# A helical minibinder on ribosomal protein uL23

The binder covered a largely nonpolar surface of the large ribosomal subunit protein uL23 from an unclassified gammaproteobacterium, where strands, loops and a helix meet. All structures and effects on binding described here were inferred by computation, and none was observed experimentally.

Target sequence: MRKEKLYKVLLEPHVSEKANKSMVNERQYAFKVDKNANKSDVKTAVEKMFNVNVKSVNICNFKGGNLTRQGKAVGKRASWKKAYIILTSGQEINLA

Starting binder sequence: HYTRAETIIPLKIMREMTSFAINELKKMLRKSSSRRERASLKAEIRMYQRRHRRTVARLRALQ

Predicted structure:
Amino acid sequence: MRKEKLYKVLLEPHVSEKANKSMVNERQYAFKVDKNANKSDVKTAVEKMFNVNVKSVNICNFKGGNLTRQGKAVGKRASWKKAYIILTSGQEINLA
Amino acid sequence: HYTRAETIIPLKIMREMTSFAINELKKMLRKSSSRRERASLKAEIRMYQRRHRRTVARLRALQ
């Protein structure tokens, strides 16, 4: 993905009890990301968006499923990726 | 069961993400001279602005 469209790479933060614990304890953040994003795209997006340095990115892929309405398929749920990012030591996403 | 901080942090991240998207889109809009591209960019800006407002409202309710 090209750098000028970095705002499309990160879709939303992933929220779970495990993910939230990792944010507090290990500087580890979880995001839903664009299905076509790679590790480099995610690293660049996080660094530019939040002005931090990323130590590592791990990506997990999730398959799309079928959408149904009244028992009939009306479309497909979009595929998505989950990215776990770890910031370099001493950094956190600082939000005012 | 999530704590207040566990709920607020993701919302603050979303606020920053939508703000970043809006700013990037406005930069693209300033450079564009194509009528079709400008209309598409304005629509995309409006979509992120709605999401941003919803996120800010949720933060206010929790703080």

Target P13, Y29, F31, M49, F50 and L95 formed a central hydrophobic patch, flanked by target Y7 on one side and target V15, S16 and E17 on the other. The 63-residue binder laid its first helix across this surface, while its second helix reached target Y7. Each variant was made from, and compared with, the best design so far, called the reference. Mutations and unlabelled residues belong to the binder, and target residues are identified as such.

## The central patch and its aromatic edge

The first variant combined I13Y, R15W and L25V in the first helix. I13 had lain against target P13, Y29, F31, F50 and L95, R15 had hydrogen-bonded to the backbone of target A96, and L25 had touched target Y7. Predicted affinity was lower. Y13 reached target M23 and I93 but left F50, W15 found no lasting partner, and V25 stayed on target Y7. The lost hydrogen bond or a hydroxyl in nonpolar surroundings may have been responsible.

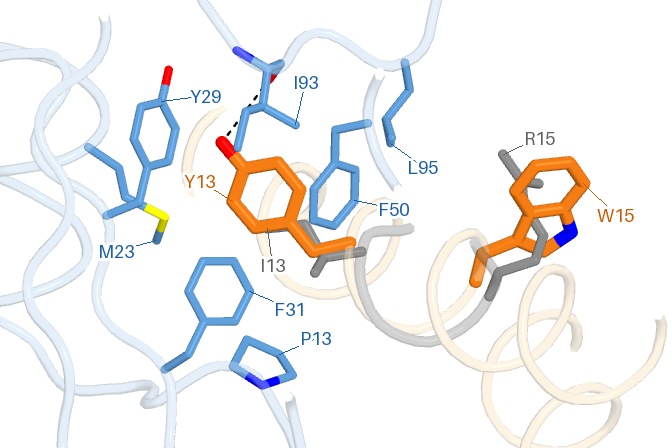
I13Y and R15W near target P13, F31, F50 and L95, with old side chains in gray, new ones in orange and target residues in blue. The close-ups each come from a single predicted structure, whose polar contacts are dashed; the description keeps to bonds found in a majority of the models.

F20L shortened a side chain that had bridged target Y7 and M49. Predicted binding was weaker. L20 retained only target M49, and E44 in the second helix also lost its hydrogen bond to target Y7. The broad phenyl ring probably spanned the two target residues better than leucine could.

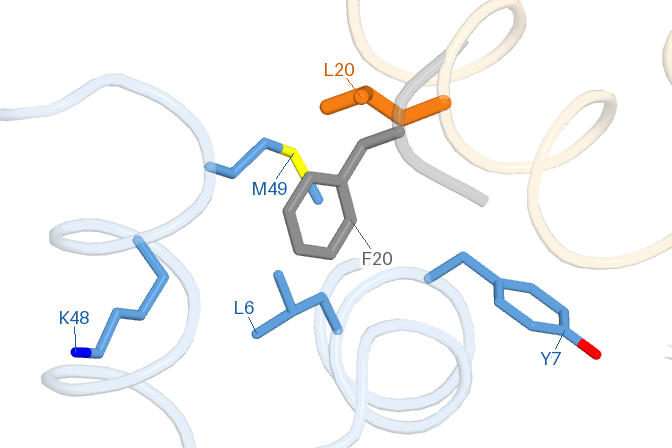
F20L beside target Y7, K48 and M49.

I13P, E16R and F20E together replaced the isoleucine on the central patch, a glutamate resting on target F50 and L95, and the bridging phenylalanine. Predicted affinity decreased sharply, and no reliable placement of the binder emerged. Proline may have disrupted the helix, and a carboxylate at position 20 would be a poor substitute for a ring on nonpolar surface.

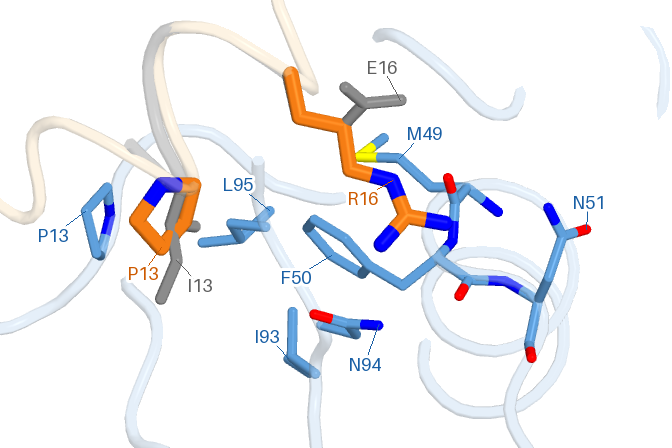
I13P and E16R, overlaid on the reference pose, near target P13, F50 and L95.

I13F alone put a ring where isoleucine had met target P13, Y29, F31, F50 and L95. Predicted affinity was essentially unchanged, and the reference was retained. F13 kept all these partners and added target I93, while E16 lost touch with target F50. The site apparently accepted a larger hydrophobic group without rewarding it.

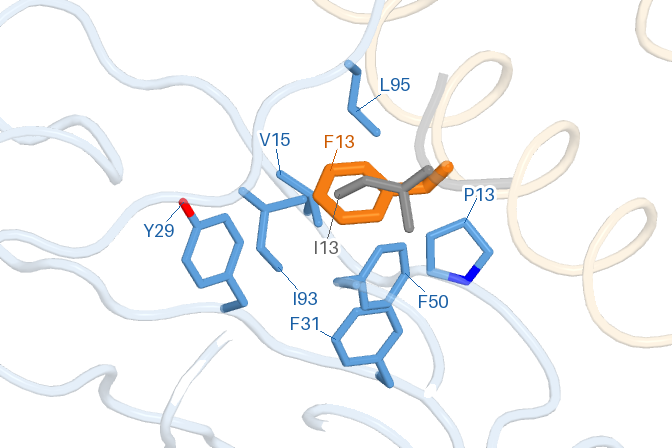
I13F among target P13, Y29, F31, F50, I93 and L95.

A21G and L25F altered two residues one turn apart, both lying against target Y7. This variant was inferior by the score. F25 still touched the tyrosine and M28 joined it, but G21 scarcely reached it, and E44 and Y48 lost contact. Glycine may have loosened the helix, or the larger F25 may have displaced its neighbors.

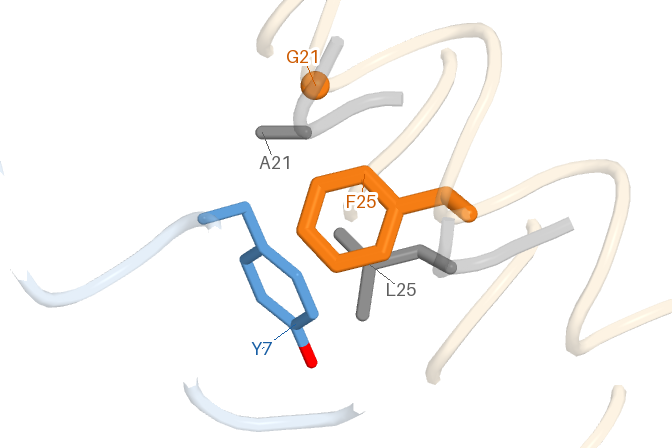
L25F and A21G around target Y7.

## The borders of the patch

E16H and E24T replaced two glutamates, the former on target F50 and L95 and the latter only grazing target E4 and Y7. Predicted affinity increased, and the variant became the reference. H16 kept both partners and added target M49, hydrogen-bonding to its backbone, while T24 settled against target E4 and Y7. Removing negative charge beside nonpolar surface or near target E4 could have helped, but the two effects were not separated.

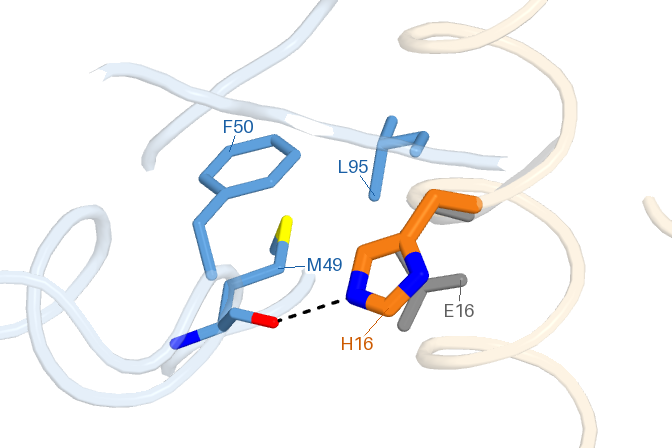
E16H next to target M49, F50 and L95.

P10I, H16M and A21S followed. P10 had touched target P13, V15 and M23, H16 had engaged target M49, F50 and L95, and A21 had rested on target Y7. Predicted binding was stronger, so all three mutations were carried forward. I10 covered target P13 and V15, M16 lay on target F50 and I93, and S21 added a hydrogen bond to the backbone of target Y7. That bond, the nonpolar methionine or removal of a helical proline might each have contributed.

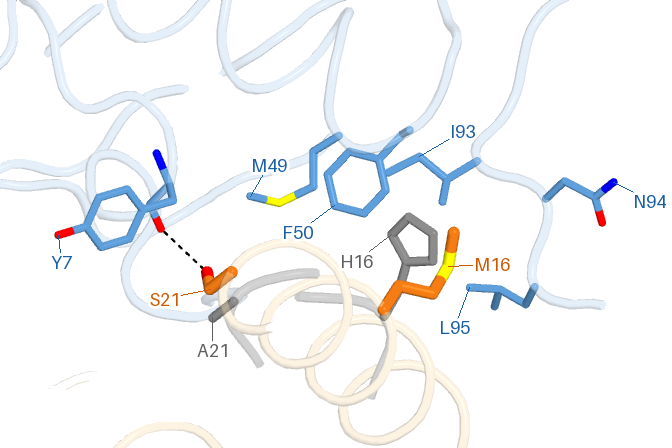
H16M and A21S with target Y7, M49, F50 and I93.

Y2M, S21G and E44W changed three hydrogen-bonding residues. Y2, in the N-terminal loop, had bonded to the backbone of target V15, S21 to the backbone of target Y7, and E44 to the same tyrosine. Predicted affinity was much lower. M2 touched target V15 and N20 and W44 touched target Y7 and K8, but all three bonds were gone. G21 hardly met target Y7, and F20 and T24 also left it, suggesting that this edge had loosened.

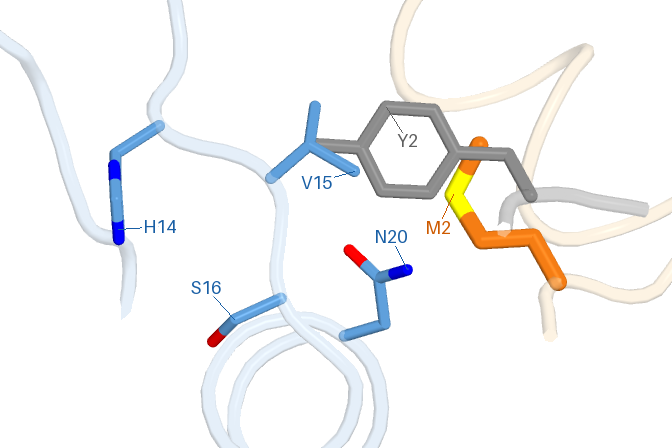
Y2M near target H14, V15, S16 and N20.

M16L was combined with the reversions S21A and T24E. M16 had contacted target F50 and I93, while S21 and T24 had both lain on target Y7. Predicted affinity stayed about level, and the mutations were not adopted. L16 kept target F50, A21 touched target Y7 without a hydrogen bond, and E24 barely reached it. A new salt bridge between E44 and target K8 may have compensated, or the serine's bond may have mattered little.

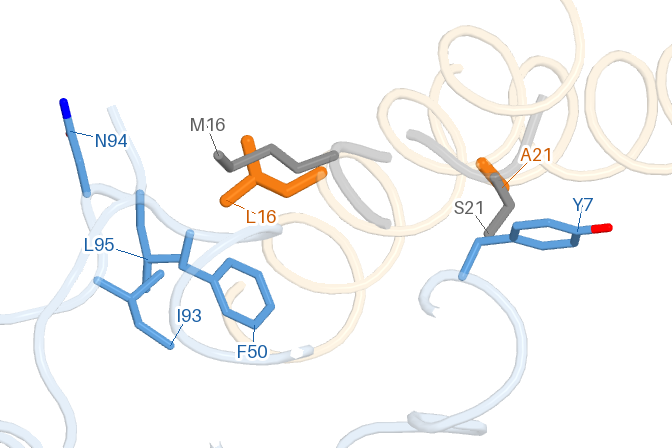
M16L and S21A with target Y7, F50 and I93.

## The middle of the first helix

I13Y, M14L and M17L addressed the center of the interface. I13 had touched target P13, F31 and F50, M14 had touched target P13, and M17 had stretched across target L10, L11, E12, P13, F31, M49 and F50. Predicted affinity decreased. Y13 and L14 both gained partners, but L17 kept only target L10 and M49. Branched leucine probably could not match the reach of flexible methionine, although the tyrosine may also have carried a cost.

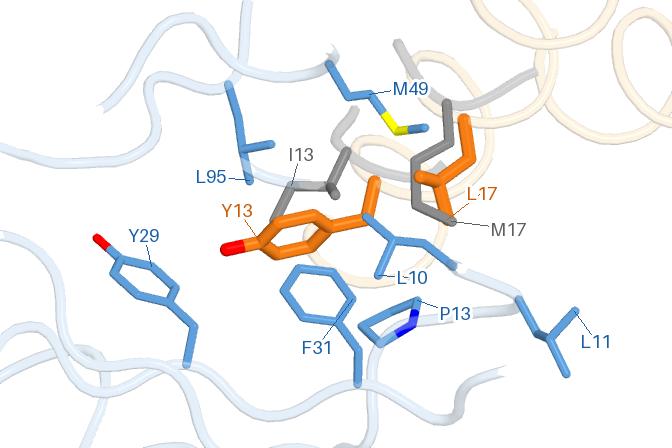
M17L and I13Y among target L10, L11, P13, F31, M49 and L95.

M17N, F20I and E44K replaced the far-reaching methionine, the ring on target Y7, K48 and M49, and the glutamate bonded to target Y7. The variant was far inferior by the score and could not be placed with confidence. Plausible causes included a short amide on the hydrophobic patch, loss of the ring, and a new positive charge near target K8.

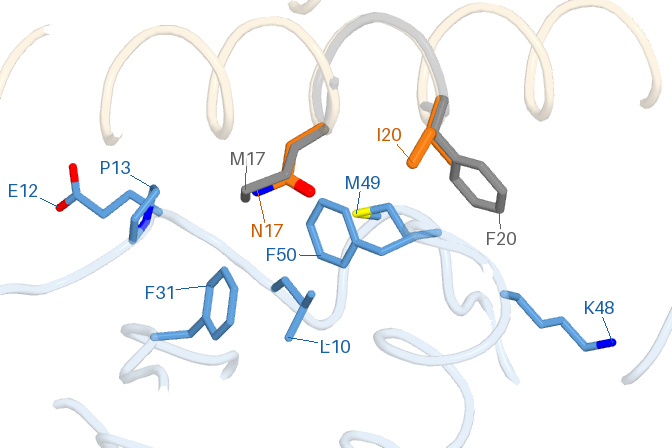
M17N and F20I, superimposed on the reference pose, near target L10, P13, F31, K48 and M49.

In the variant carrying E6I, K12G and S21F, the original residues had respectively brushed target N20, leaned on target L95 and hydrogen-bonded to target Y7. Predicted binding was much weaker. I6 met target N20 and V24, G12 largely left target L95, and F21 touched target Y7 and M49 without the bond. M17 lost target L11 and F20 lost target K48, consistent with crowding by the new ring. Glycine may also have destabilized the helix.

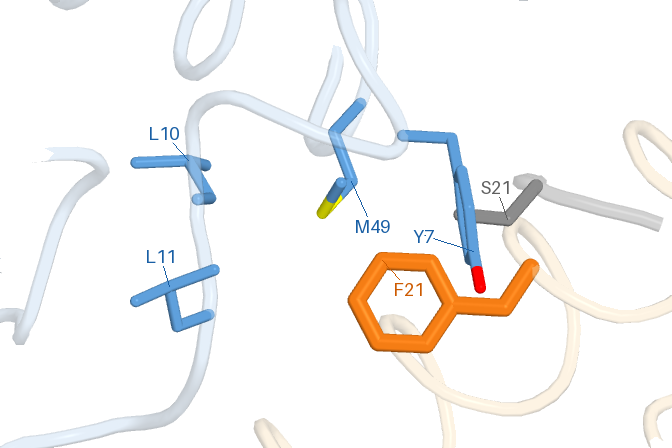
S21F beside target Y7, L10, L11 and M49.

## The two flanks

K12I and M28I introduced isoleucines where lysine had touched target L95 and methionine had touched target Y7. There was no appreciable change in predicted affinity, and neither was kept. I12 remained on target L95, whereas I28 only skimmed target E4 and Y7. The lysine's charge and the methionine's peripheral contact both appeared dispensable in this combination.

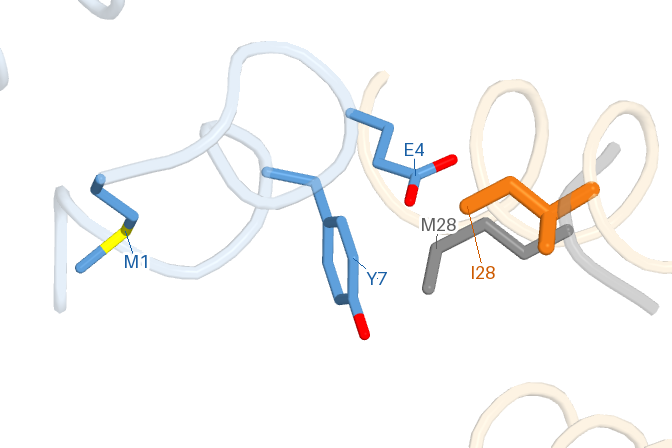
M28I near target M1, E4 and Y7.

I10N substituted an amide for the isoleucine lying on target P13 and V15. Predicted affinity was higher, making this the new reference. N10 preserved both contacts and added a hydrogen bond to the backbone of target V15. Nearby, Y2 moved from target V15 to hydrogen-bond with target H14, and E6 met target S16. Asparagine probably suited this flank because it could satisfy exposed backbone while still covering the neighboring side chains.

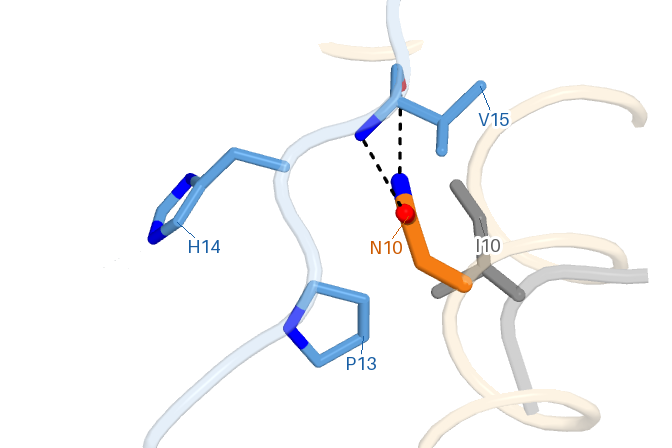
I10N with target P13, H14 and V15.

E6T, M17D and Y48M spanned the whole interface. E6 had touched target S16 and bonded to the backbone of target E17, despite the nearby like charge. M17 had filled the central patch, and Y48 had rested on target Y7. Predicted affinity decreased steeply, and the modelled binding mode became uncertain. Burying a charged aspartate at position 17 was the likeliest cause, though it was not tested alone.

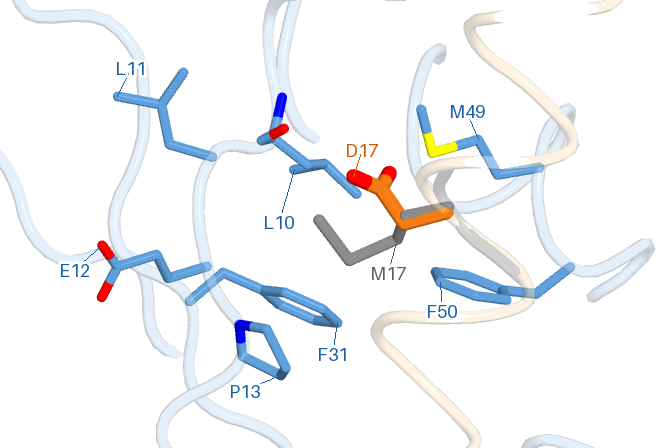
M17D, placed on the reference pose, among target L10, L11, P13, F31, M49 and F50.

## Around the target's tyrosine 7

S21P and T24E changed two neighbors of target Y7, including the serine bonded to its backbone. Predicted binding was weaker. P21 still touched the tyrosine, but E24 made no consistent contact, and M28 and E44 no longer lay against it. New interactions of R15 with target A96 and of E44 with target K8 were evidently insufficient. Proline, which lacks a backbone amide hydrogen, may have distorted the helix.

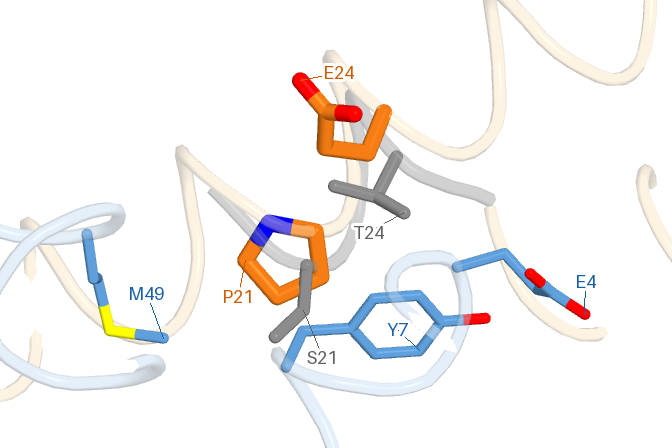
S21P and T24E near target E4, Y7 and M49.

M16R, S21A and T24E altered the same two neighbors of target Y7, along with the methionine on target F50 and I93. The variant was comparable by the score and was not carried forward. R16 kept target F50 and hydrogen-bonded to the backbone of target N94. A21 stayed on target Y7, E24 grazed it, and E44 paired with target K8. Tolerance of E24 here pointed toward proline as the preceding variant's liability.

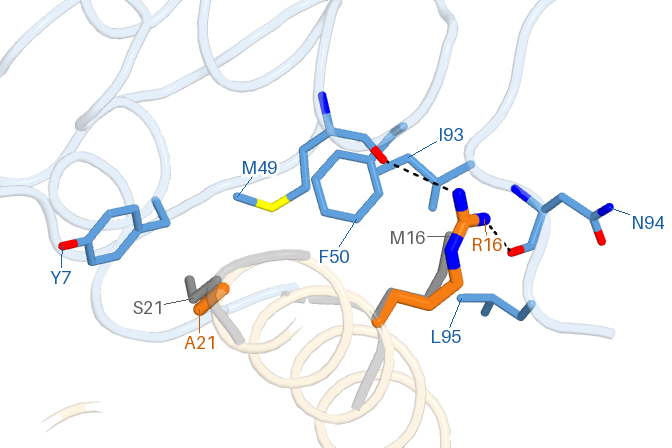
M16R and S21A with target Y7, F50, I93 and N94.

L25Y and M28A enlarged a residue touching target Y7 and trimmed one touching target E4 and Y7. Predicted affinity was far lower. Y25 contacted both target residues, while A28 only brushed target E4. S21 also lost its hydrogen bond, and M17 drew away from target E12 and P13. The bulky tyrosine may have shifted the helix, passing a disturbance at the edge into the center.

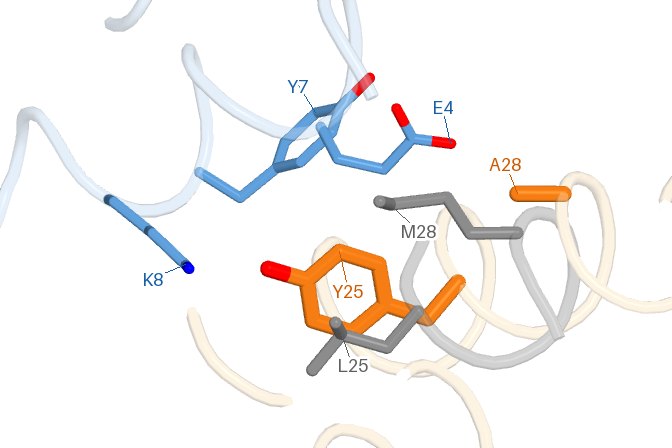
L25Y and M28A around target E4, Y7 and K8.

R51L replaced an arginine in the second helix that had only marginal contact with target L11. Predicted affinity was effectively the same, and the reference stood. L51 had no persistent target partner, suggesting that the position lay outside the useful interface.

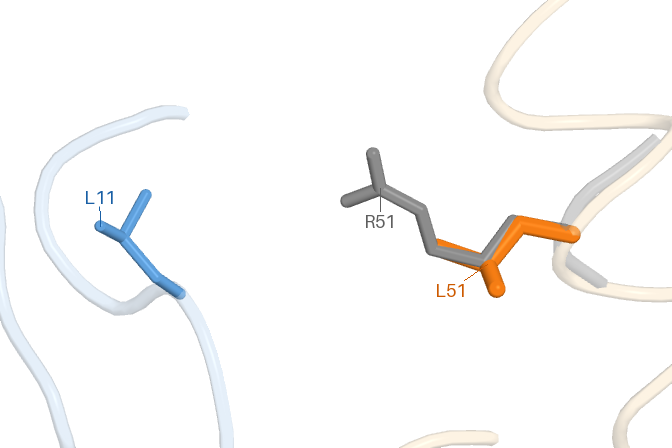
R51L near target L11.

## What the target surface favored

The best design was the reference established by I10N. It differed from the start by P10N, E16M, A21S and E24T, and had a confidently modelled interface and much higher predicted affinity.

Final binder sequence: HYTRAETIINLKIMRMMTSFSINTLKKMLRKSSSRRERASLKAEIRMYQRRHRRTVARLRALQ

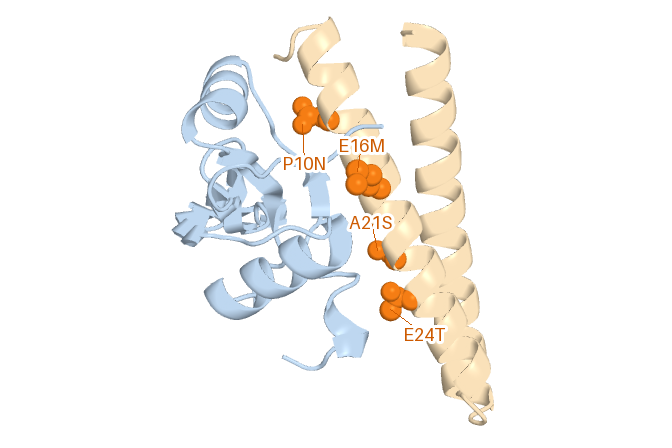
The whole final complex, with the target in pale blue, the binder in pale orange and the side chains that differ from the start as orange spheres.

The predictions favored a hydrophobic center built on binder positions 13, 17 and 20. Isoleucine or phenylalanine served at 13, over target P13, F31 and F50. Methionine at 17 reached from target L10 to F50, and phenylalanine at 20 joined target Y7 to M49. Position 16 was more permissive, with methionine, leucine and arginine all found in comparable designs that kept contact with target F50.

On the flanks, the predictions favored asparagine at 10 for the backbone of target V15, and a small serine or alanine at 21 against target Y7. L25, E44 and Y48 completed the surroundings of that tyrosine, while threonine at 24 appeared replaceable.

The one substitution shown on its own to lower predicted affinity was leucine at 20. Other warnings came from combined mutations and were less certain. They argued against shorter or polar residues at 17, proline or tyrosine at 13, aromatic rings at 21 or 25, and glycine or proline in the middle of the first helix.